# A minibinder against a HotDog ACOT-type domain

The target is a HotDog ACOT-type domain-containing protein from Planctomycetota, possibly a single domain of it: MSAPETTSHRLVLPADANHHGTLYAGSLLRYALEAAYASACRGVGAGANLMLRRVLSMECRRAVPVGALVEIRGAVLQVRQGYLVVGVVGMPLAGQTLPWMDGLLGFAQVDATGLPVDLPEPIDPVTASPLWQPLLVRLEKLADVRGTTADWLSAGFDR

The starting design is a 69-residue minibinder: RTLVLRHRPLDPDFGPFPPFTAEIRIPDVDPDEANLYIASPDVKPADLALGEVVTVEEKGWRVQVVWRD

The two are predicted to dock like this:
């Protein structure tokens, strides 16, 4: 059984928007981080203690107006020891067929002192699904350029 | 074009989100539409120029936002 896929909804409020009345990139990123963290935590289950390591990839393909209700889905796409890669997809806006956003975010399971540790239990990542296939392909390409994803995620924090 | 956001938490003592940088690629951007995706909610009621850094404090973060080619 694959790890659970999560779904979240957000109403784009004026406080989340830029002066054009469209979703500000910082708010977009916050929506994505929250969805990704939820998927990672649900995938790990009891004993989850996760720290964001890196935003591996983020693309935004459509401006989203204030008042839009967006749907964001998340899933664990890769697991290496205590490191997770989570995909997020902003489902197509009304009248559209392609996602408005997608991304890949890396988390580490950590102990009380913030040091990486193994997951408390094995997770079966999502590996075959039409929804996730574009991100799985992108993740494979990133691994080819950067070496293994685990090596990339275990590097120090951005400063 | 890519929008770069550098996040630093205002409270260094907690969060599952340590300091990080996100790069949001905005493919197929019409130059006249680029600023539909920036940037700061009402911190600056004008569009962000290439290379201009805007700092926003929001939701417990200090965020630096800049366009990169």
């Amino acid at each position: 059984m694959s790890a659970p896929e999560t779904t979240s909804h957000r109403l784009v409020l004026p406080a989340d928007a830029n002066h054009h009345g469209t979703l500000y990139a910082g708010s977009l990123l916050r929506y994505a981080l929250e969805a990704a963290y939820a998927s990672a935590c649900r995938g790990v289950g009891a004993g989850a203690n996760l720290m964001l390591r890196r935003v591996l990839s983020m693309e935004c393909r459509r401006a989203v107006p204030v008042g839009a209700l967006v749907e964001i889905r998340g899933a664990v796409l890769q697991v290496r020891q205590g490191y997770l890669v989570v995909g997020v997809v902003g489902m197509p806006l009304a009248g559209q067929t392609l996602p408005w956003m997608d991304g890949l975010l890396g988390f580490a399971q950590v102990d009380a002192t913030g040091l990486p540790v193994d997951l408390p239990e094995p997770i079966d990542p999502v590996t075959a699904s039409p929804l996730w296939q574009p991100l799985l392909v992108r993740l494979e390409k990133l691994a080819d350029v950067r070496g293994t994803t685990a090596d990339w995620l275990s590097a120090g924090f951005d400063r | 074009r890519t929008l770069v956001l550098r996040h630093r938490p205002l409270d260094p003592d907690f969060g599952p989100f340590p300091p990080f940088t996100a790069e949001i690629r905005i493919p197929d951007v019409d130059p006249d539409e680029a600023n539909l995706y920036i940037a700061s909610p009402d911190v600056k009621p004008a569009d962000l120029a290439l290379g201009e850094v805007v700092t926003v404090e929001e939701k417990g973060w200090r965020v630096q936002v800049v366009w990169r080619d």

The site includes a hydrophobic patch around target Leu29, Leu33, Leu52 and Val55, a strand edge at target Met58 to Cys60, and a largely polar loop from target Asn18 to Tyr24. All structures and effects on binding here are computational predictions, not experimental measurements. Each variant carries edits to the template, the best binder so far.

## The polar loop and its surroundings

Leu36Tyr, Ala39Phe and Glu58Tyr together rank far worse than the starting design. In the template, binder Leu36 rests against target His20 and Ala63, binder Ala39 grazes the polar loop, and binder Glu58 hydrogen-bonds to target Tyr24. The new rings may crowd this region, but the variant cannot be placed reliably.

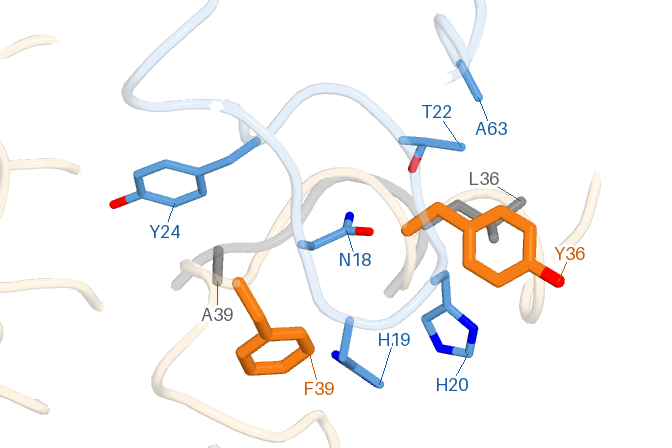
Leu36Tyr and Ala39Phe near target Asn18, His20, Tyr24 and Ala63, with old side chains gray, new ones orange and target residues blue. Throughout, dashed lines are the polar contacts of just the one model drawn; a bond that most other predictions lack is treated as absent in the text.

Glu58Met alone is expected to hurt binding. Methionine, on the binder's third strand, still lies against target Tyr24 but loses the hydrogen bond, suggesting that this tyrosine prefers a polar partner.

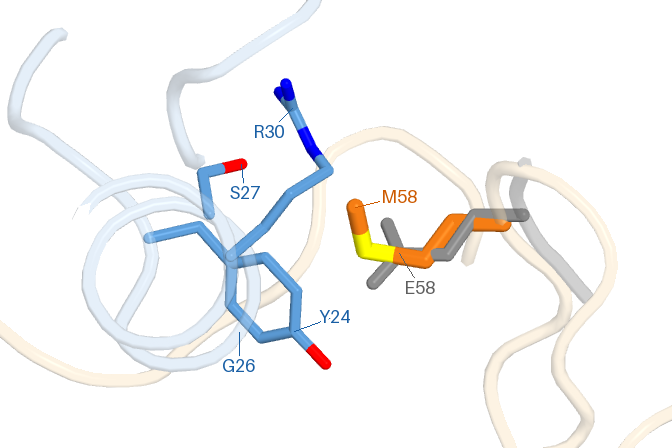
Glu58Met beside target Tyr24 and Arg30.

The combination of Thr21Ser, Glu23Met and Asp47Leu is strongly disfavored by the calculation. In the template, binder Thr21 makes a backbone hydrogen bond to target Asp158, binder Glu23 skims target Met58, and binder Asp47 hydrogen-bonds to target His19 and His20. A leucine side chain cannot bond to the histidines, a plausible cost, though there is no dependable model to inspect.

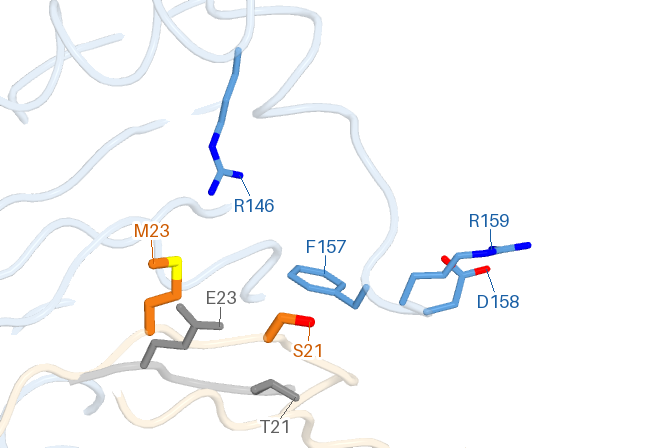
Thr21Ser and Glu23Met with target Arg146, Phe157, Asp158 and Arg159.

With Leu5Arg, computed binding goes down sharply. Leucine on the binder's first strand touches target Ala25, and a long, charged replacement probably suits that nonpolar spot poorly. The variant's position on the target is uncertain.

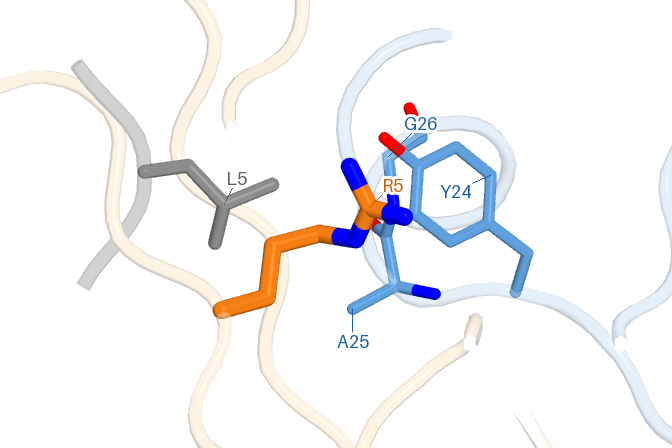
Leu5Arg, laid onto the template's pose, near target Tyr24, Ala25 and Gly26.

A variant carrying Asp47Leu, Glu58Phe and Val65Thr is far inferior by the score. It removes the carboxylates that bond to target His19, His20 and Tyr24, and alters a fourth-strand valine that only brushes that tyrosine. Lost polar pairing is a reasonable guess, but no trustworthy pose emerges.

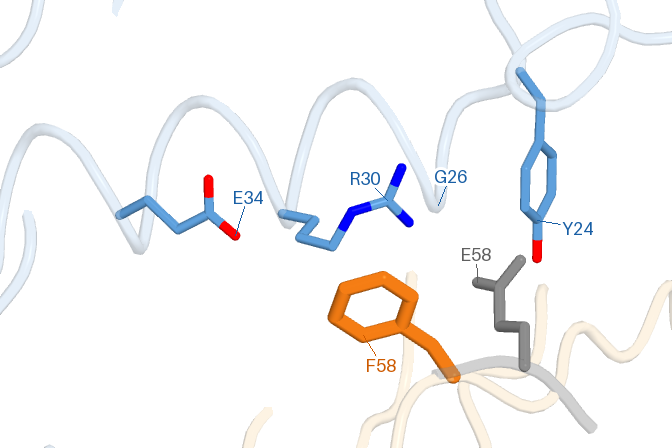
Glu58Phe, superposed on the template's pose, with target Tyr24, Arg30 and Glu34.

## The hydrophobic patch and the strand edge

Pro18Glu ranks worse. The proline, in a binder loop, lies against target Met51, Leu52 and Phe157, whereas glutamate finds no lasting partner. Nearby, binder Phe17 and Phe20 also lose some packing, so a charge here may pull the loop off the nonpolar surface.

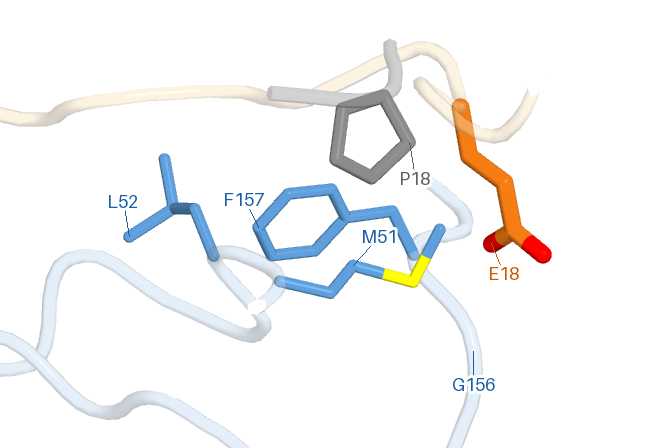
Pro18Glu beside target Met51, Leu52 and Phe157.

Pro16Val, Ala22Trp and Pro45Gln are jointly disfavored by the calculation. Binder Ala22, on the second strand, fits against target Leu29 and Val55, and tryptophan extends that reach to target Leu33 and Leu52. Both prolines make only marginal contact, and their replacements make none that persists. The binder shifts, trading some contacts for others, perhaps to accommodate the indole ring.

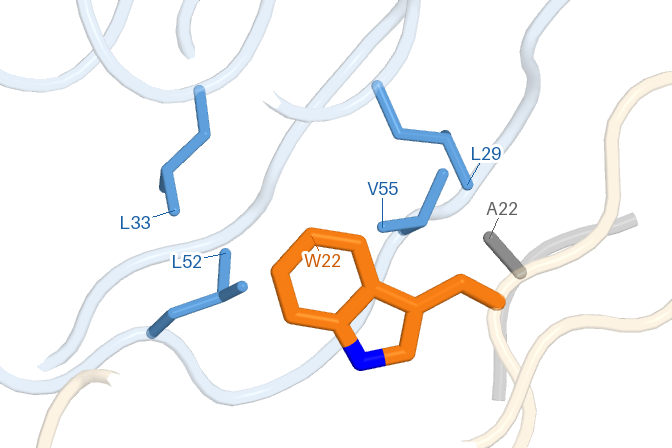
Ala22Trp among target Leu29, Leu33, Leu52 and Val55.

With Arg25Lys, computed binding goes up sharply, and this variant becomes the template. Lysine keeps the second strand's backbone hydrogen bonds with target Met58 and Cys60, and still touches target Glu59, although the salt bridge is gone. Binder Ile26 and Pro27 now meet target Cys60, and binder Ala39 meets target Asn18, while binder Leu5 leaves target Ala25. A better-seated strand may be worth more than the ion pair.

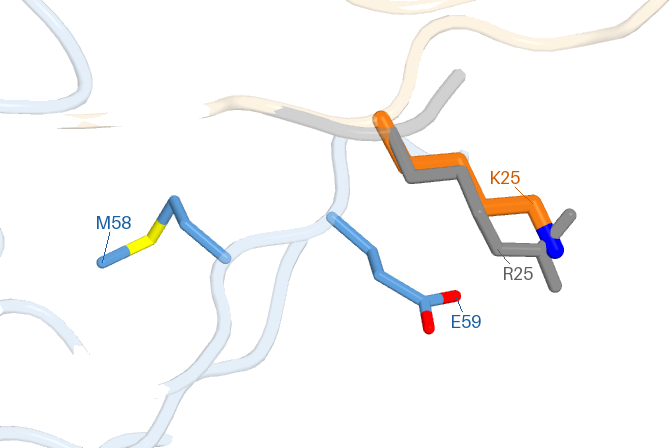
Arg25Lys alongside target Met58 and Glu59.

Arg6Leu, Phe20Tyr and Ile26Val rank far worse than this new template. Binder position 6 swaps a hydrogen bond to the backbone of target Arg159 for contact with target Phe157. The tyrosine keeps phenylalanine's partners, target Leu33, Leu52 and Val55, but brings a hydroxyl to a greasy surface, and the shorter valine almost loses target Cys60. Any of these could contribute.

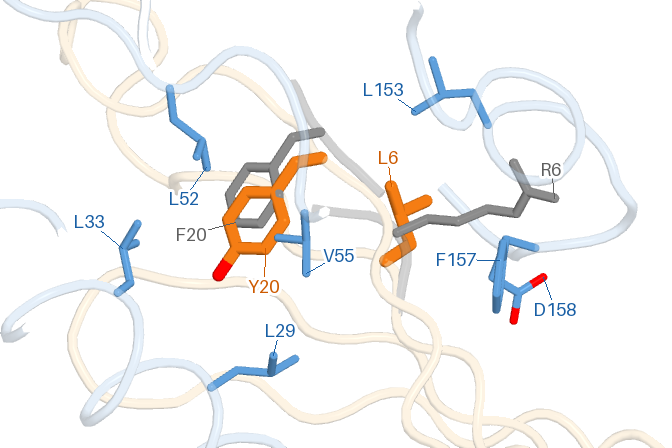
Phe20Tyr and Arg6Leu with target Leu33, Leu52, Val55 and Phe157.

## The binder helix and the flanking contacts

Leu36Lys alone is expected to hurt binding greatly. This helix position still lies against target His20 and Ala63 and keeps its backbone hydrogen bond to target Thr22. However, binder positions 35 and 36 both lose their backbone bonds to target Asn18, and binder Ile26 and Pro27 leave target Cys60. Those losses may account for the drop.

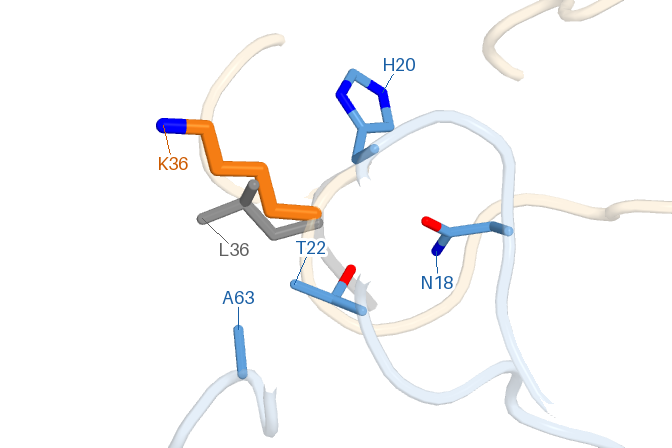
Leu36Lys near target Asn18, His20, Thr22 and Ala63.

Arg1Met, Asn35Gln and Leu36Lys together rank better, and all three pass into the template. Here the backbone bonds to target Asn18 survive, glutamine leans on target His20, and binder His7 engages target Ala25, Gly26 and Leu29, although some strand-edge packing is lost. Binder position 1 has no stable contact before or after. The effect of the lysine evidently depends on the edits that accompany it.

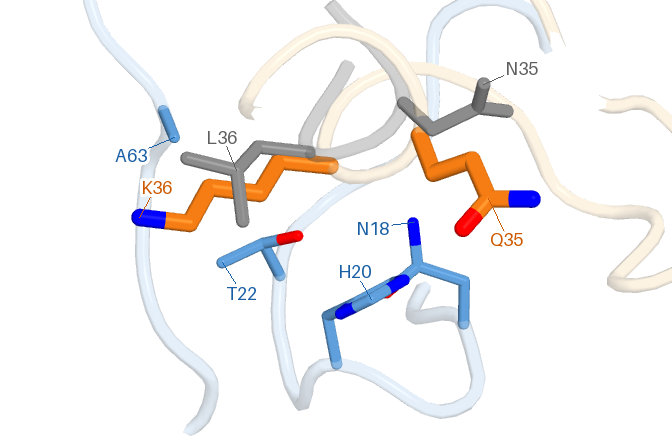
Leu36Lys and Asn35Gln with target Asn18, His20, Thr22 and Ala63.

The set Ala22Leu, Lys36Asn and Pro41Asp is inferior by the score. Leucine meets the same partners as alanine, asparagine shifts its packing from target His20 to Thr22, and aspartate adds a hydrogen bond to target His19. Elsewhere, binder Pro16 loses its backbone bond with target Leu52, and it and binder Phe17 leave target Tyr37. That loosening may outweigh the new bond.

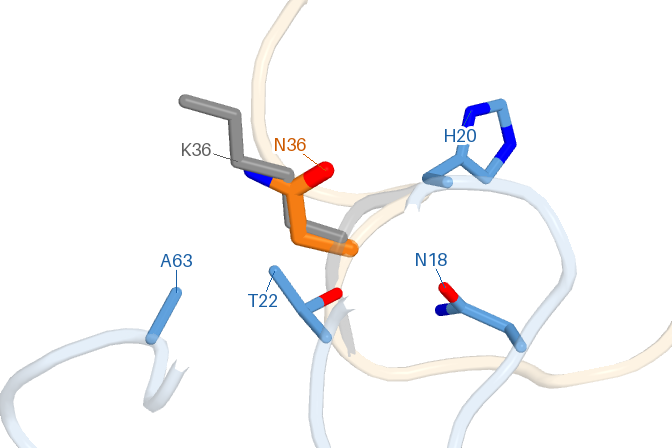
Lys36Asn beside target Asn18, His20, Thr22 and Ala63.

Leu5Arg, Phe17Trp and Trp61Arg send computed binding far down. In the template, binder Phe17 covers target Leu33, Tyr37 and Leu52, while binder Trp61 lies along target Gly26, Leu29 and Arg30 and bonds to the glycine's backbone. The variant has no credible pose. Since Leu5Arg alone is already costly in the starting design, the aromatic edits cannot be judged separately.

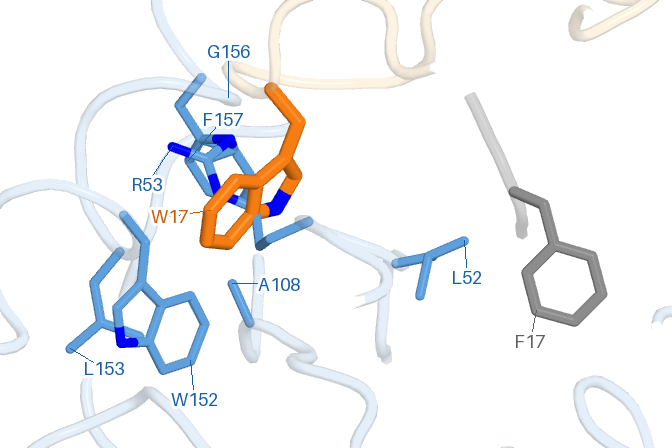
Phe17Trp, laid onto the template's pose, near target Leu52, Arg53, Trp152 and Phe157.

The reversion Gln35Asn ranks about the same, so the template keeps glutamine. Either residue touches target His20 and makes the backbone bond to target Asn18. This points indirectly to Arg1Met as the edit that makes binder Lys36 acceptable, though the contacts do not explain how.

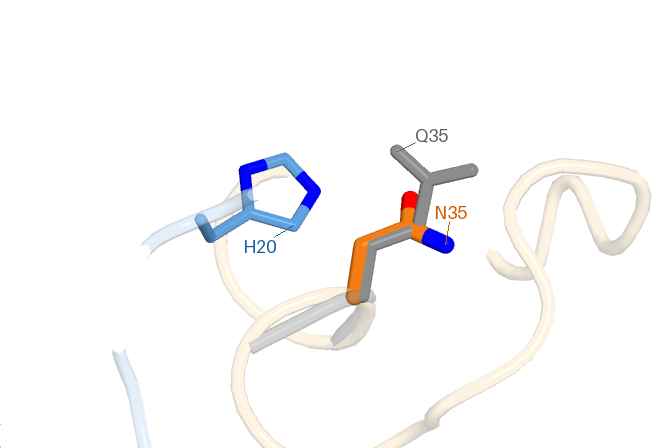
Gln35Asn next to target His20.

## Ring side chains across the interface

His7Glu, Phe17Gln and Pro18Leu are heavily disfavored by the calculation. Glutamate stays against target Ala25 and Leu29 but lacks histidine's bond to the backbone of target Gly26. Glutamine gives up nearly all of phenylalanine's packing, and leucine keeps target Met51 while exchanging target Leu52 for Arg53. Uncovering the hydrophobic patch is a likely cost, though not an isolated one.

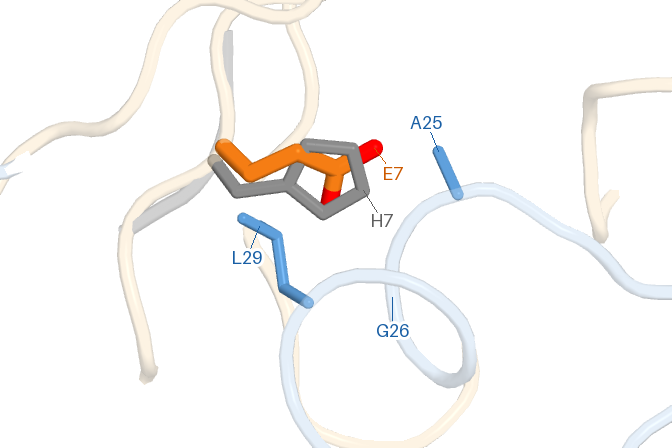
His7Glu with target Ala25, Gly26 and Leu29.

Pro18Ser leaves computed binding essentially unchanged and is not carried forward. Proline sits against target Met51 and Leu52, while serine merely grazes the methionine. The ring thus seems dispensable, and the earlier Pro18Glu penalty, though found on another template, may reflect glutamate's charge or size.

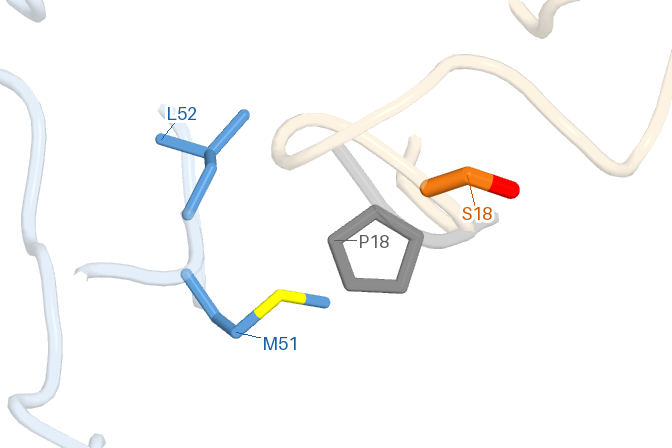
Pro18Ser beside target Met51 and Leu52.

Tyr37Phe in the binder helix is level by the score, and tyrosine stays. The hydrogen bond to the backbone of target Ala63 disappears, but the ring still nestles against target Cys60, Arg62 and Ala63, and the backbone bond with target Ala25 holds. The hydroxyl appears to add little.

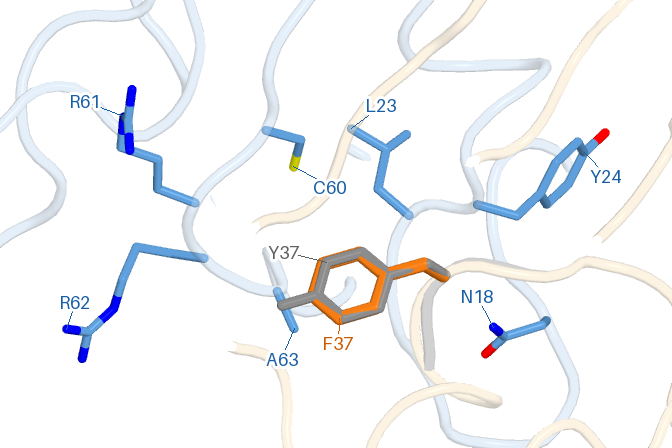
Tyr37Phe among target Tyr24, Cys60, Arg62 and Ala63.

Ala22Leu, Ile38Phe and Pro41Ala rank far worse. Leucine gains no new partner, phenylalanine keeps the backbone bond to target Asn18, and alanine scarcely reaches target His19, on which proline rests. Binder Pro16 again loses its bond with target Leu52, and binder Phe20 leaves target Leu33. Bulk at binder position 22 may disturb the adjoining loop, although it is never tested alone.

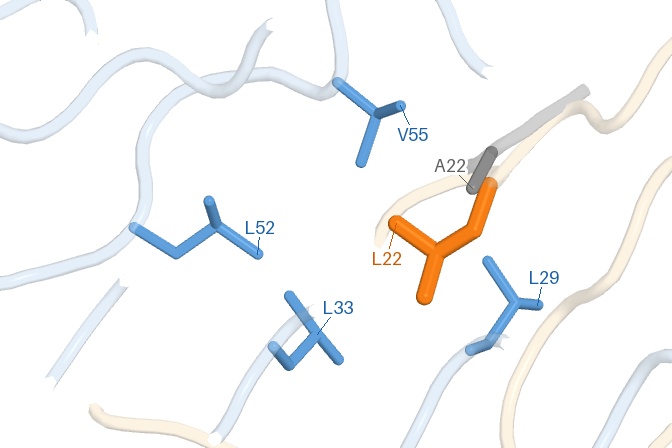
Ala22Leu among target Leu29, Leu33, Leu52 and Val55.

## The whole interface

The best design carries Arg1Met, Arg25Lys, Asn35Gln and Leu36Lys. It ranks far better than the start, and its interface is predicted with confidence.

Its sequence is: MTLVLRHRPLDPDFGPFPPFTAEIKIPDVDPDEAQKYIASPDVKPADLALGEVVTVEEKGWRVQVVWRD

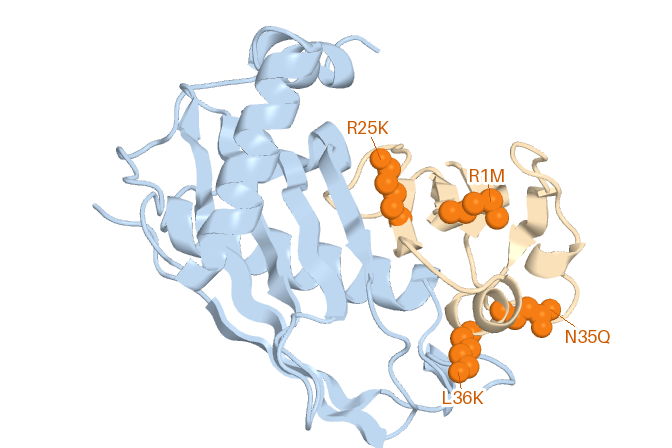
The final complex, with the target pale blue, the binder pale orange and side chains that differ from the start as orange spheres.

The predictions favor a binder whose backbone supplies much of the hydrogen bonding: position 25 to the target's strand edge, position 16 to target Leu52, and positions 35 to 38 to target Asn18, Thr22 and Ala25. Lysine is much preferred to arginine at binder position 25. Nonpolar binder Phe17, Phe20, Ala22 and Ile24 cover the hydrophobic patch, binder Ile26 meets target Cys60, and binder His7 and Trp61 combine ring packing with bonds to target Gly26.

On the binder, the calculations accept either amide at 35, tyrosine or phenylalanine at 37, and proline or serine at 18. They favor keeping Glu58 and, less certainly, Asp47, and they accept Lys36 only in designs that also carry Met1. They disfavor arginine at 5 and glutamate at 18. On the weaker evidence of combined edits, they also argue against a large side chain at 22 and against adding polar groups at 17 or 20.